Biochemist: This site on a putative gamma-glutamylcyclotransferase from Sordariomycetes mixes greasy helical side chains with loops carrying charges and exposed backbone. How does a nanobody cover the former while satisfying the latter?

The target sequence is MAASSQPRPLFVYGTLRALPLLAWALTGDATKISTVEAFVHPAKVSGYARYTVNYRDYPAVIKKDDHEVDGFILLLETKSQRKKLDDFEGDLYTPTAILATLDDGTTMEADIYLWGGDFEALSTEPWELDTFIKERLEDWLDLFEGMELVGESDTE

The starting nanobody is QVQLVESGGGLVQPGGSLRLSCAASGSTLSDYIRGWYRQAPGKQRELVAHITSNGFIKYADSVKGRFTISRDNAKNTVYLQMNSLKPEDTAVYYCNEQPGPFGLGLIYLDDEYTSWGQGTQVTVSS

Predicted starting complex, target first:
Amino acid sequence: MAASSQPRPLFVYGTLRALPLLAWALTGDATKISTVEAFVHPAKVSGYARYTVNYRDYPAVIKKDDHEVDGFILLLETKSQRKKLDDFEGDLYTPTAILATLDDGTTMEADIYLWGGDFEALSTEPWELDTFIKERLEDWLDLFEGMELVGESDTE
Amino acid sequence: QVQLVESGGGLVQPGGSLRLSCAASGSTLSDYIRGWYRQAPGKQRELVAHITSNGFIKYADSVKGRFTISRDNAKNTVYLQMNSLKPEDTAVYYCNEQPGPFGLGLIYLDDEYTSWGQGTQVTVSS
Repeated sequence: MAASSQPRPLFVYGTLRALPLLAWALTGDATKISTVEAFVHPAKVSGYARYTVNYRDYPAVIKKDDHEVDGFILLLETKSQRKKLDDFEGDLYTPTAILATLDDGTTMEADIYLWGGDFEALSTEPWELDTFIKERLEDWLDLFEGMELVGESDTE
Repeated sequence: QVQLVESGGGLVQPGGSLRLSCAASGSTLSDYIRGWYRQAPGKQRELVAHITSNGFIKYADSVKGRFTISRDNAKNTVYLQMNSLKPEDTAVYYCNEQPGPFGLGLIYLDDEYTSWGQGTQVTVSS
């Protein structure tokens, strides 16, 4: 029987798709990319759109008919790992149940970080992962280097 | 625009403790970094600790294990608990607020976008 404390699958569509940042968020060490790649499964979610947040490096997803968001499903092992990502994304996003489609065509129930802020803060411009990686990722990793998340508790 | 007011500084003997407070009023950012910096006479201002709006914390190596940064969101206040104080901790302590790692891109710690308090003196002397 699988471990009873497995968290729900989590669909990520924004900055956490940058593997060094995901590695840092889960382990505190941005170089542990191979460790976090084991959790990653490419996927898509229909009925949602990803937009740039004004004056921010990160995107937001809102419900939008006839749109699709690419990303990946994280099959996390512990509730502590899930809490780390929830805390990383903060109060601007609300985990919301969705159905994701994996590359092999199968579907999986997961949570998505749905935008919980003002819609007026969203741009109509699409958010591009490659631009974030090329232009911003290093500054984010430098800022987070040596940081710790306060209040973390874990039954790993 | 945000106004930051530090309090809690003073004179203390080596090994003693102080708790600094930084109360923010006016317009504050929804995603931010708030921090404590210190400047000793003849030295450059240096980071002591900072905390992001979503709870990530960093300490300078010289204060790890002795200082604790915390916050009370209801009071819009950030604290610095300073234990086991040493003479080399003597400085003016400043609190600041700047856009978080989640906003304004490359301009964090830019003077144009950083708000500073007036500072509070901490003196550790026998």

Structural biologist: Its CDR2 lies against the target's Trp24, Phe88 and the loop around Met147, while CDR3 reaches Tyr55, Trp140 and Phe144. All structures and outcomes here are computed predictions, not measurements. Numbering is sequential along each chain, without an antibody scheme.

Biochemist: What do D31N, F56L and K58Y do together?

Structural biologist: The binder's Asp31, in CDR1, forms a salt bridge with the target's Arg56 and hydrogen-bonds to Tyr58. In CDR2, Phe56 nestles among the target's Trp24, Phe88, Phe144, Met147 and Leu149, and Lys58 touches Met147 and bonds to Glu145's backbone. The modelled interaction gets much weaker, with no reliable pose. Losing either charge or the ring could be responsible.

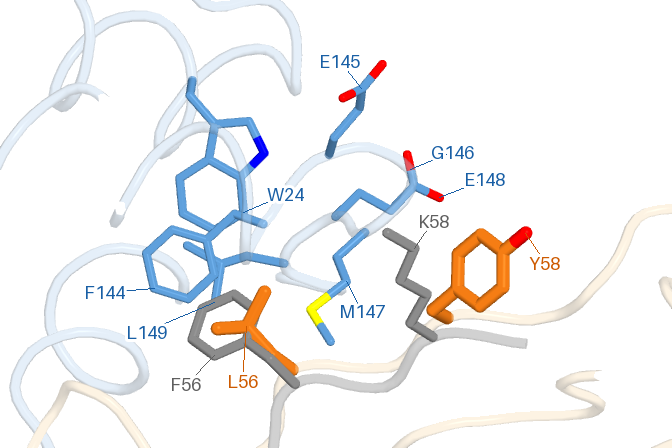
F56L and K58Y near the target's Trp24, Phe144 and Met147, with old side chains gray, new ones orange and target residues blue. The close-ups each come from a single predicted structure, whose polar contacts are dashed; only those that persist from model to model count as bonds in the text.

Biochemist: And G55M alone?

Structural biologist: The binder's Gly55, in CDR2, makes a backbone hydrogen bond with the target's Val150. This mutation is computed to be unfavorable, and the placement becomes uncertain. Methionine may crowd the loop or resist a conformation that glycine adopts easily.

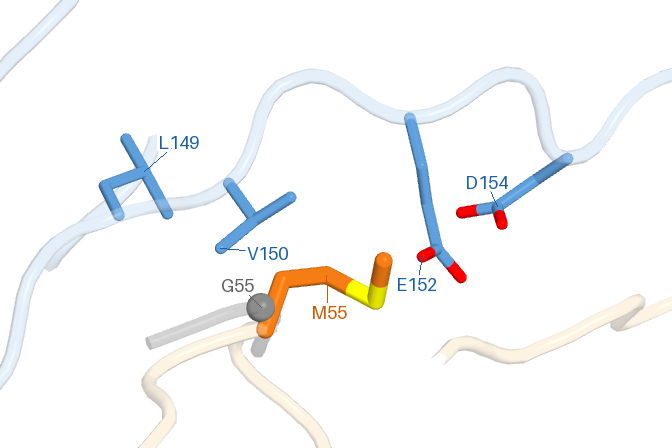
G55M beside the target's Leu149 and Val150.

Biochemist: How about I57M, F102V and G105S?

Structural biologist: Ile57 pairs backbones with the target's Glu148 and touches Val150. In CDR3, Phe102 contacts the target's Tyr58, Trp140 and Phe144, while Gly105 grazes Arg136. The modelled interaction is essentially unchanged, so the starting design stays. Met57 keeps the backbone pairing, Val102 keeps the aromatic neighbors, and Ser105 gains a backbone hydrogen bond to Asp57. Gains and losses may cancel.

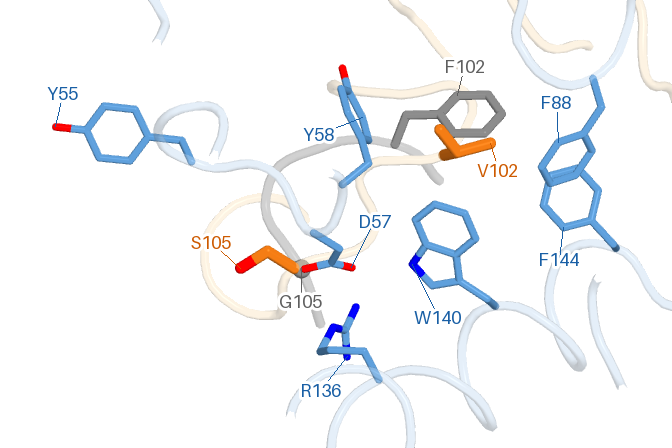
F102V and G105S with the target's Asp57, Tyr58, Trp140 and Phe144.

Biochemist: What about F56Y, L104F and L106G?

Structural biologist: Phe56 sits in its hydrophobic pocket, while CDR3's Leu104 rests on the target's Tyr55 and Leu106 on Asp139. The modelled interaction gets stronger, making this the best design so far. Tyr56 keeps the pocket contacts. Phe104 lies against Tyr55 and Arg56, with backbone hydrogen bonds to Tyr55 and Asp57, and Gly106 merely brushes Arg136. Closer pairing with that loop may help, but no mutation is isolated.

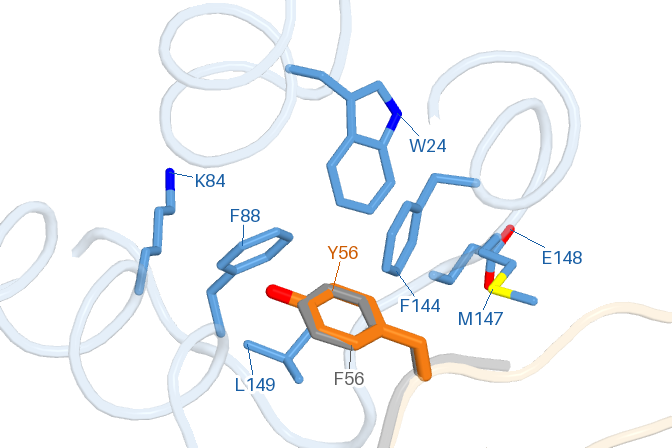
F56Y among the target's Trp24, Phe88, Phe144 and Met147.

Biochemist: From that design, what do Y56V, I57F and G105D do?

Structural biologist: Tyr56 occupies the pocket, Ile57 pairs with Glu148, and Gly105 skims the target's Asp57 and Arg136. This mutant is computed to be strongly unfavorable and has no dependable pose. Valine may underfill the pocket, or the new aspartate may repel Asp57.

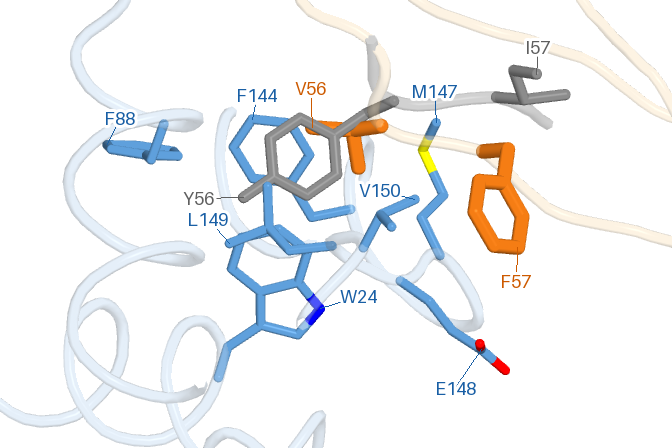
Y56V and I57F near the target's Trp24, Phe88, Glu148 and Val150.

Biochemist: And Y56L by itself?

Structural biologist: The tyrosine contacts Trp24, Phe88, Phe144, Met147 and Leu149. With leucine, the modelled interaction gets far weaker and the docking is uncertain. Hydrophobicity alone seems insufficient: a branched side chain probably cannot match a broad, flat ring against these aromatics.

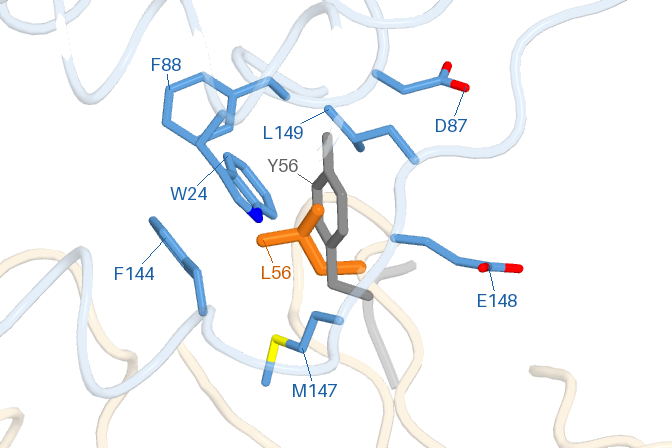
Y56L among the target's Trp24, Phe88 and Phe144.

Biochemist: What happens with T52Q, K58W and P101W?

Structural biologist: CDR2's Thr52 and Lys58 both touch the target's Met147, with the lysine also bonding to Glu145's backbone. CDR3's Pro101 rests on Trp140 and Phe144. The combination is computed to be very unfavorable, leaving no trustworthy pose. The larger side chains may not fit such close quarters.

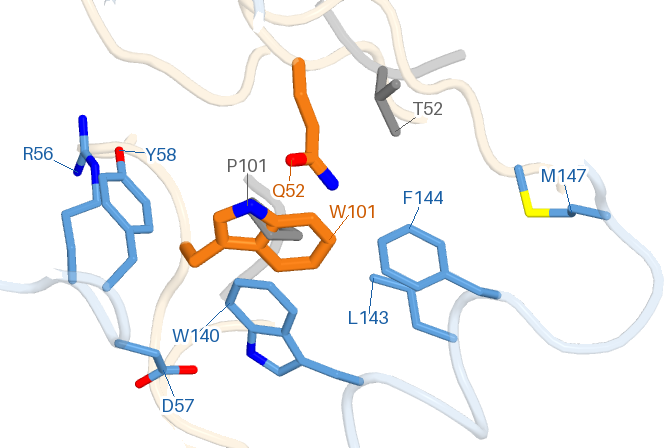
P101W and T52Q near the target's Trp140, Phe144 and Met147.

Biochemist: And Y56H, G105Y and Y108I?

Structural biologist: Tyr56 fills the pocket, Gly105 hardly reaches the target, and CDR3's Tyr108 leans on the target's Tyr55. The modelled interaction weakens sharply, and no clear placement emerges. Histidine's smaller, more polar ring may suit the pocket poorly, though the CDR3 mutations could also contribute.

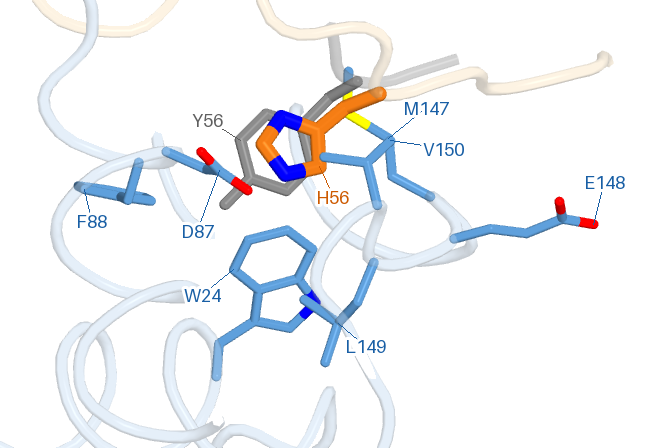
Y56H near the target's Trp24, Phe88 and Met147.

Biochemist: What of N54D, I57E and G106N?

Structural biologist: CDR2's Asn54 hydrogen-bonds to the backbone of the target's Asp87 and Phe88. Ile57 pairs with Glu148, and Gly106 brushes Arg136. These mutations are computed to be highly unfavorable, with the pose unresolved. Placing carboxylates near Asp87 and Glu148 plausibly causes repulsion, and aspartate lacks asparagine's side-chain donor.

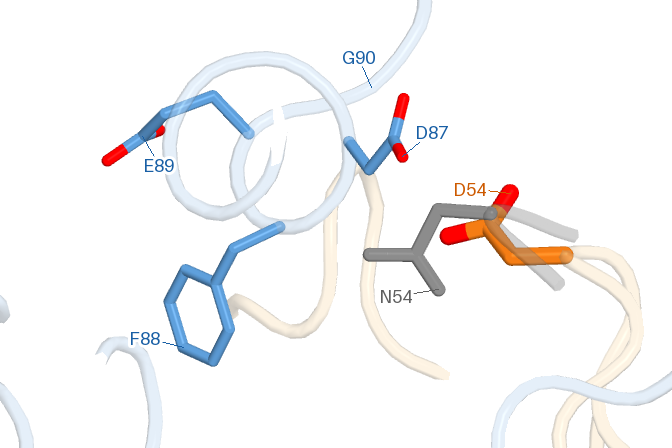
N54D beside the target's Asp87, Phe88 and Glu89.

Biochemist: How do G55A, Y56M and I57D fare?

Structural biologist: Gly55 now lightly touches the target's Glu148, Leu149 and Val150, Tyr56 holds the pocket, and Ile57 contacts Glu148 and Val150. The modelled interaction gets much weaker, without a credible pose. Crowding, loss of the ring and an acid beside Glu148 are all possible causes.

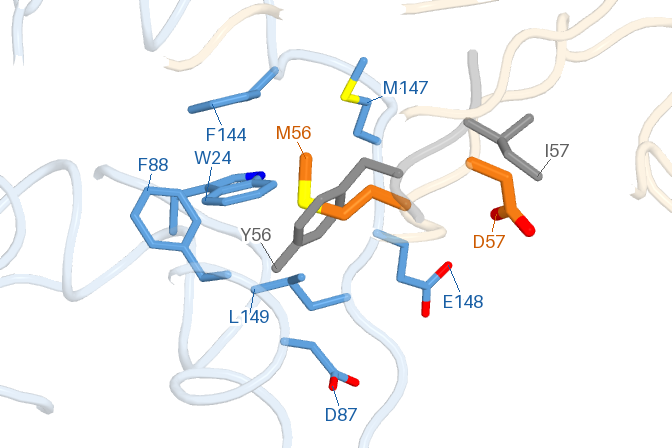
Y56M and I57D near the target's Trp24, Phe88 and Glu148.

Biochemist: What about Q98R, G105M and Y108F, all in CDR3?

Structural biologist: Gln98 has no persistent target contact, Gly105 skims Asp57 and Arg136, and Tyr108 leans on Tyr55. The modelled interaction gets much stronger, and this becomes the best design so far. Met105 pairs backbones with Tyr55 and lies against it and Arg56. Phe108 instead meets Asp139, Trp140 and Leu143, while Arg98 just grazes Leu143. The binder's Leu109 gains contact with Asp139, and Phe102 a backbone hydrogen bond to Tyr58, but Asp31 loses its contacts, salt bridge included. CDR3 seems to resettle and bury more hydrophobic surface, though the credit belongs to the set.

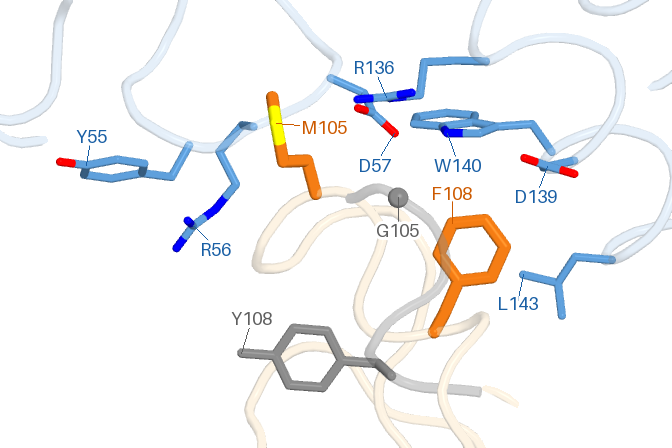
Y108F and G105M near the target's Tyr55, Arg56, Trp140 and Leu143, with the old binder laid onto the new pose.

Biochemist: On that background, what do N54L, I57W and P101V do?

Structural biologist: Asn54 bonds to the backbone of Asp87 and Phe88, Ile57 pairs with Glu148, and Pro101 touches Trp140, Leu143 and Phe144. The mutant is computed to be strongly unfavorable and cannot be placed reliably. Leucine offers no side-chain hydrogen bond, tryptophan adds bulk, and valine lacks proline's rigidity, so any could matter.

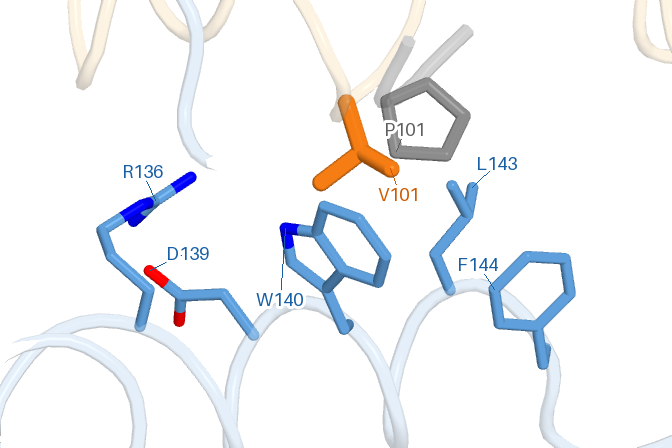
P101V near the target's Trp140, Leu143 and Phe144.

Biochemist: And N54R alone?

Structural biologist: It replaces the amide that bonds to Asp87 and Phe88. The mutation is computed to be favorable and joins the best design so far. Arg54 keeps only the bond to Phe88's backbone, while Tyr56 loses contact with Glu148 and Phe102 stops packing against Tyr58. The contacts don't explain the gain. A positive charge may suit nearby Asp87 and Glu89, although no salt bridge appears.

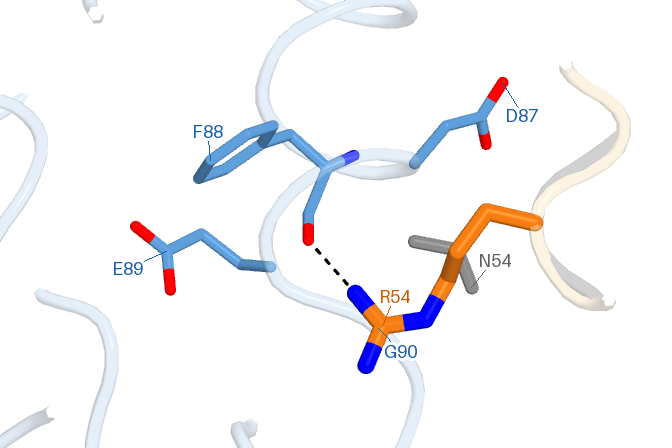
N54R beside the target's Asp87, Phe88 and Glu89.

Biochemist: What about Y56G, F102R and F108I?

Structural biologist: Tyr56 now contacts Trp24, Phe144, Met147 and Leu149. Phe102 lies against Phe88, Trp140 and Phe144, and Phe108 against Asp139, Trp140 and Leu143. The modelled interaction becomes far weaker, with no convincing pose. Removing these rings probably empties hydrophobic space, and arginine brings a charge among aromatics.

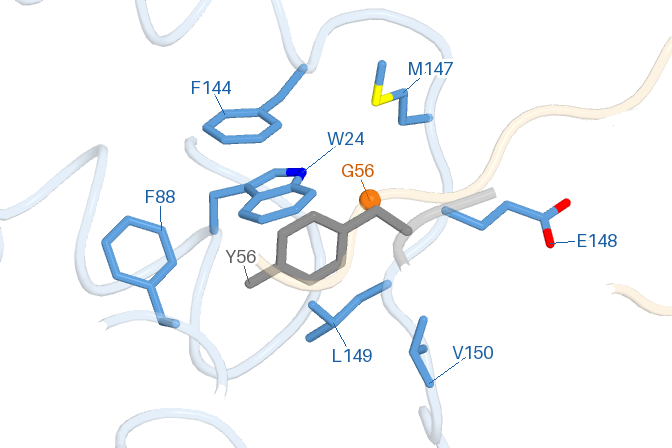
Y56G near the target's Trp24, Phe144 and Met147.

Biochemist: What does Y56L do in this design?

Structural biologist: The tyrosine still sits between Trp24, Phe144, Met147 and Leu149. Leucine is again computed to be very unfavorable, and the pose is lost. The gains elsewhere apparently cannot compensate for this ring.

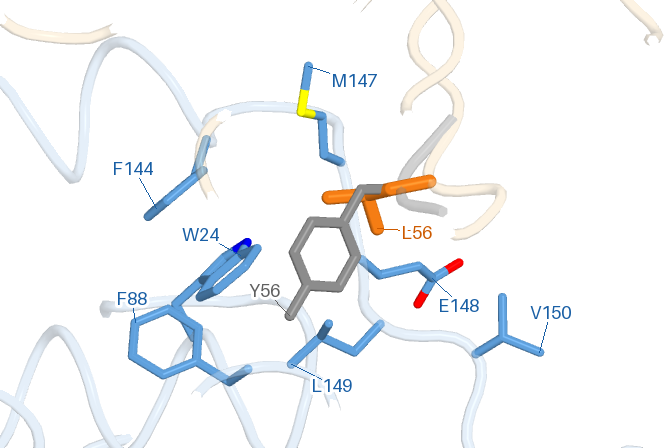
Y56L among the target's Trp24, Phe144 and Leu149.

Biochemist: And F104L?

Structural biologist: Phe104 rests on the target's Tyr55. The modelled interaction stays about the same, so phenylalanine is kept. Leu104 touches Arg56 instead, suggesting that a ring is optional here.

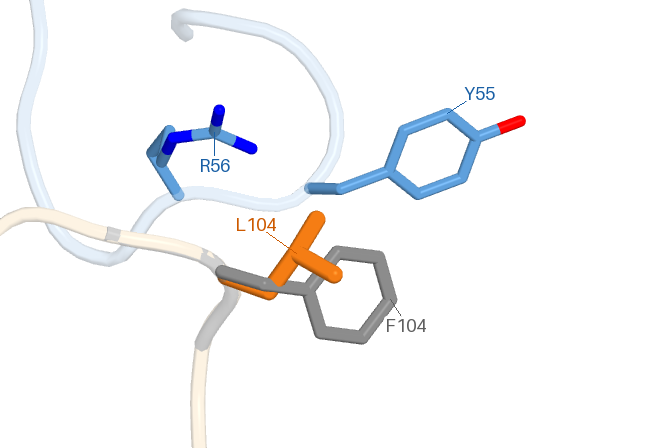
F104L beside the target's Tyr55 and Arg56.

Biochemist: Which design is best overall?

Structural biologist: The one carrying N54R, F56Y, Q98R, L104F, G105M, L106G and Y108F. Its interface is confidently predicted, and its modelled interaction is much stronger than the starting design's.

Its sequence is QVQLVESGGGLVQPGGSLRLSCAASGSTLSDYIRGWYRQAPGKQRELVAHITSRGYIKYADSVKGRFTISRDNAKNTVYLQMNSLKPEDTAVYYCNERPGPFGFMGIFLDDEYTSWGQGTQVTVSS

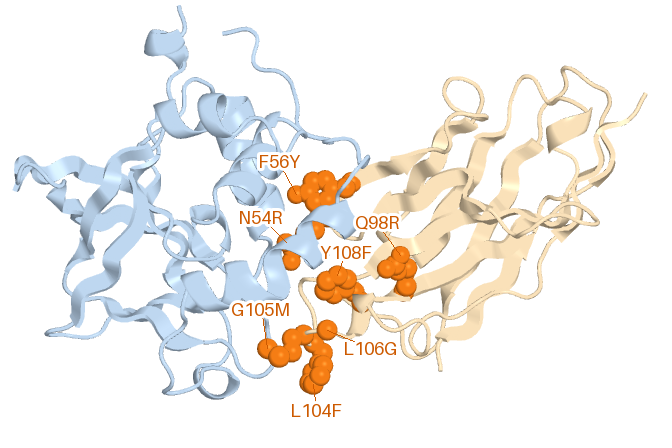
The final complex, with the target pale blue, the binder pale orange and side chains that differ from the start as orange spheres.

Biochemist: So what does this target want from a binder?

Structural biologist: The predictions favor phenylalanine or tyrosine at binder position 56, facing the target's Trp24, Phe144, Met147 and Leu149. Around it, they favor glycine at 55, arginine over asparagine at 54, and backbone pairing from 57 to Glu148. Thr52 and Lys58 cover Met147, though neither is varied alone.

In CDR3, they favor hydrophobic cover of Trp140, Leu143 and Phe144 by Pro101, Phe102 and Phe108, with Met105 pairing along the target's Tyr55. Position 104 accepts leucine or phenylalanine, and Asp31's salt bridge appears dispensable once CDR3 resettles.

They argue most directly against leucine at 56 and methionine at 55. Acids at 54 or 57, tryptophan at 58 or 101, and other replacements for the ring at 56 also look risky, although that evidence comes only from combined mutations.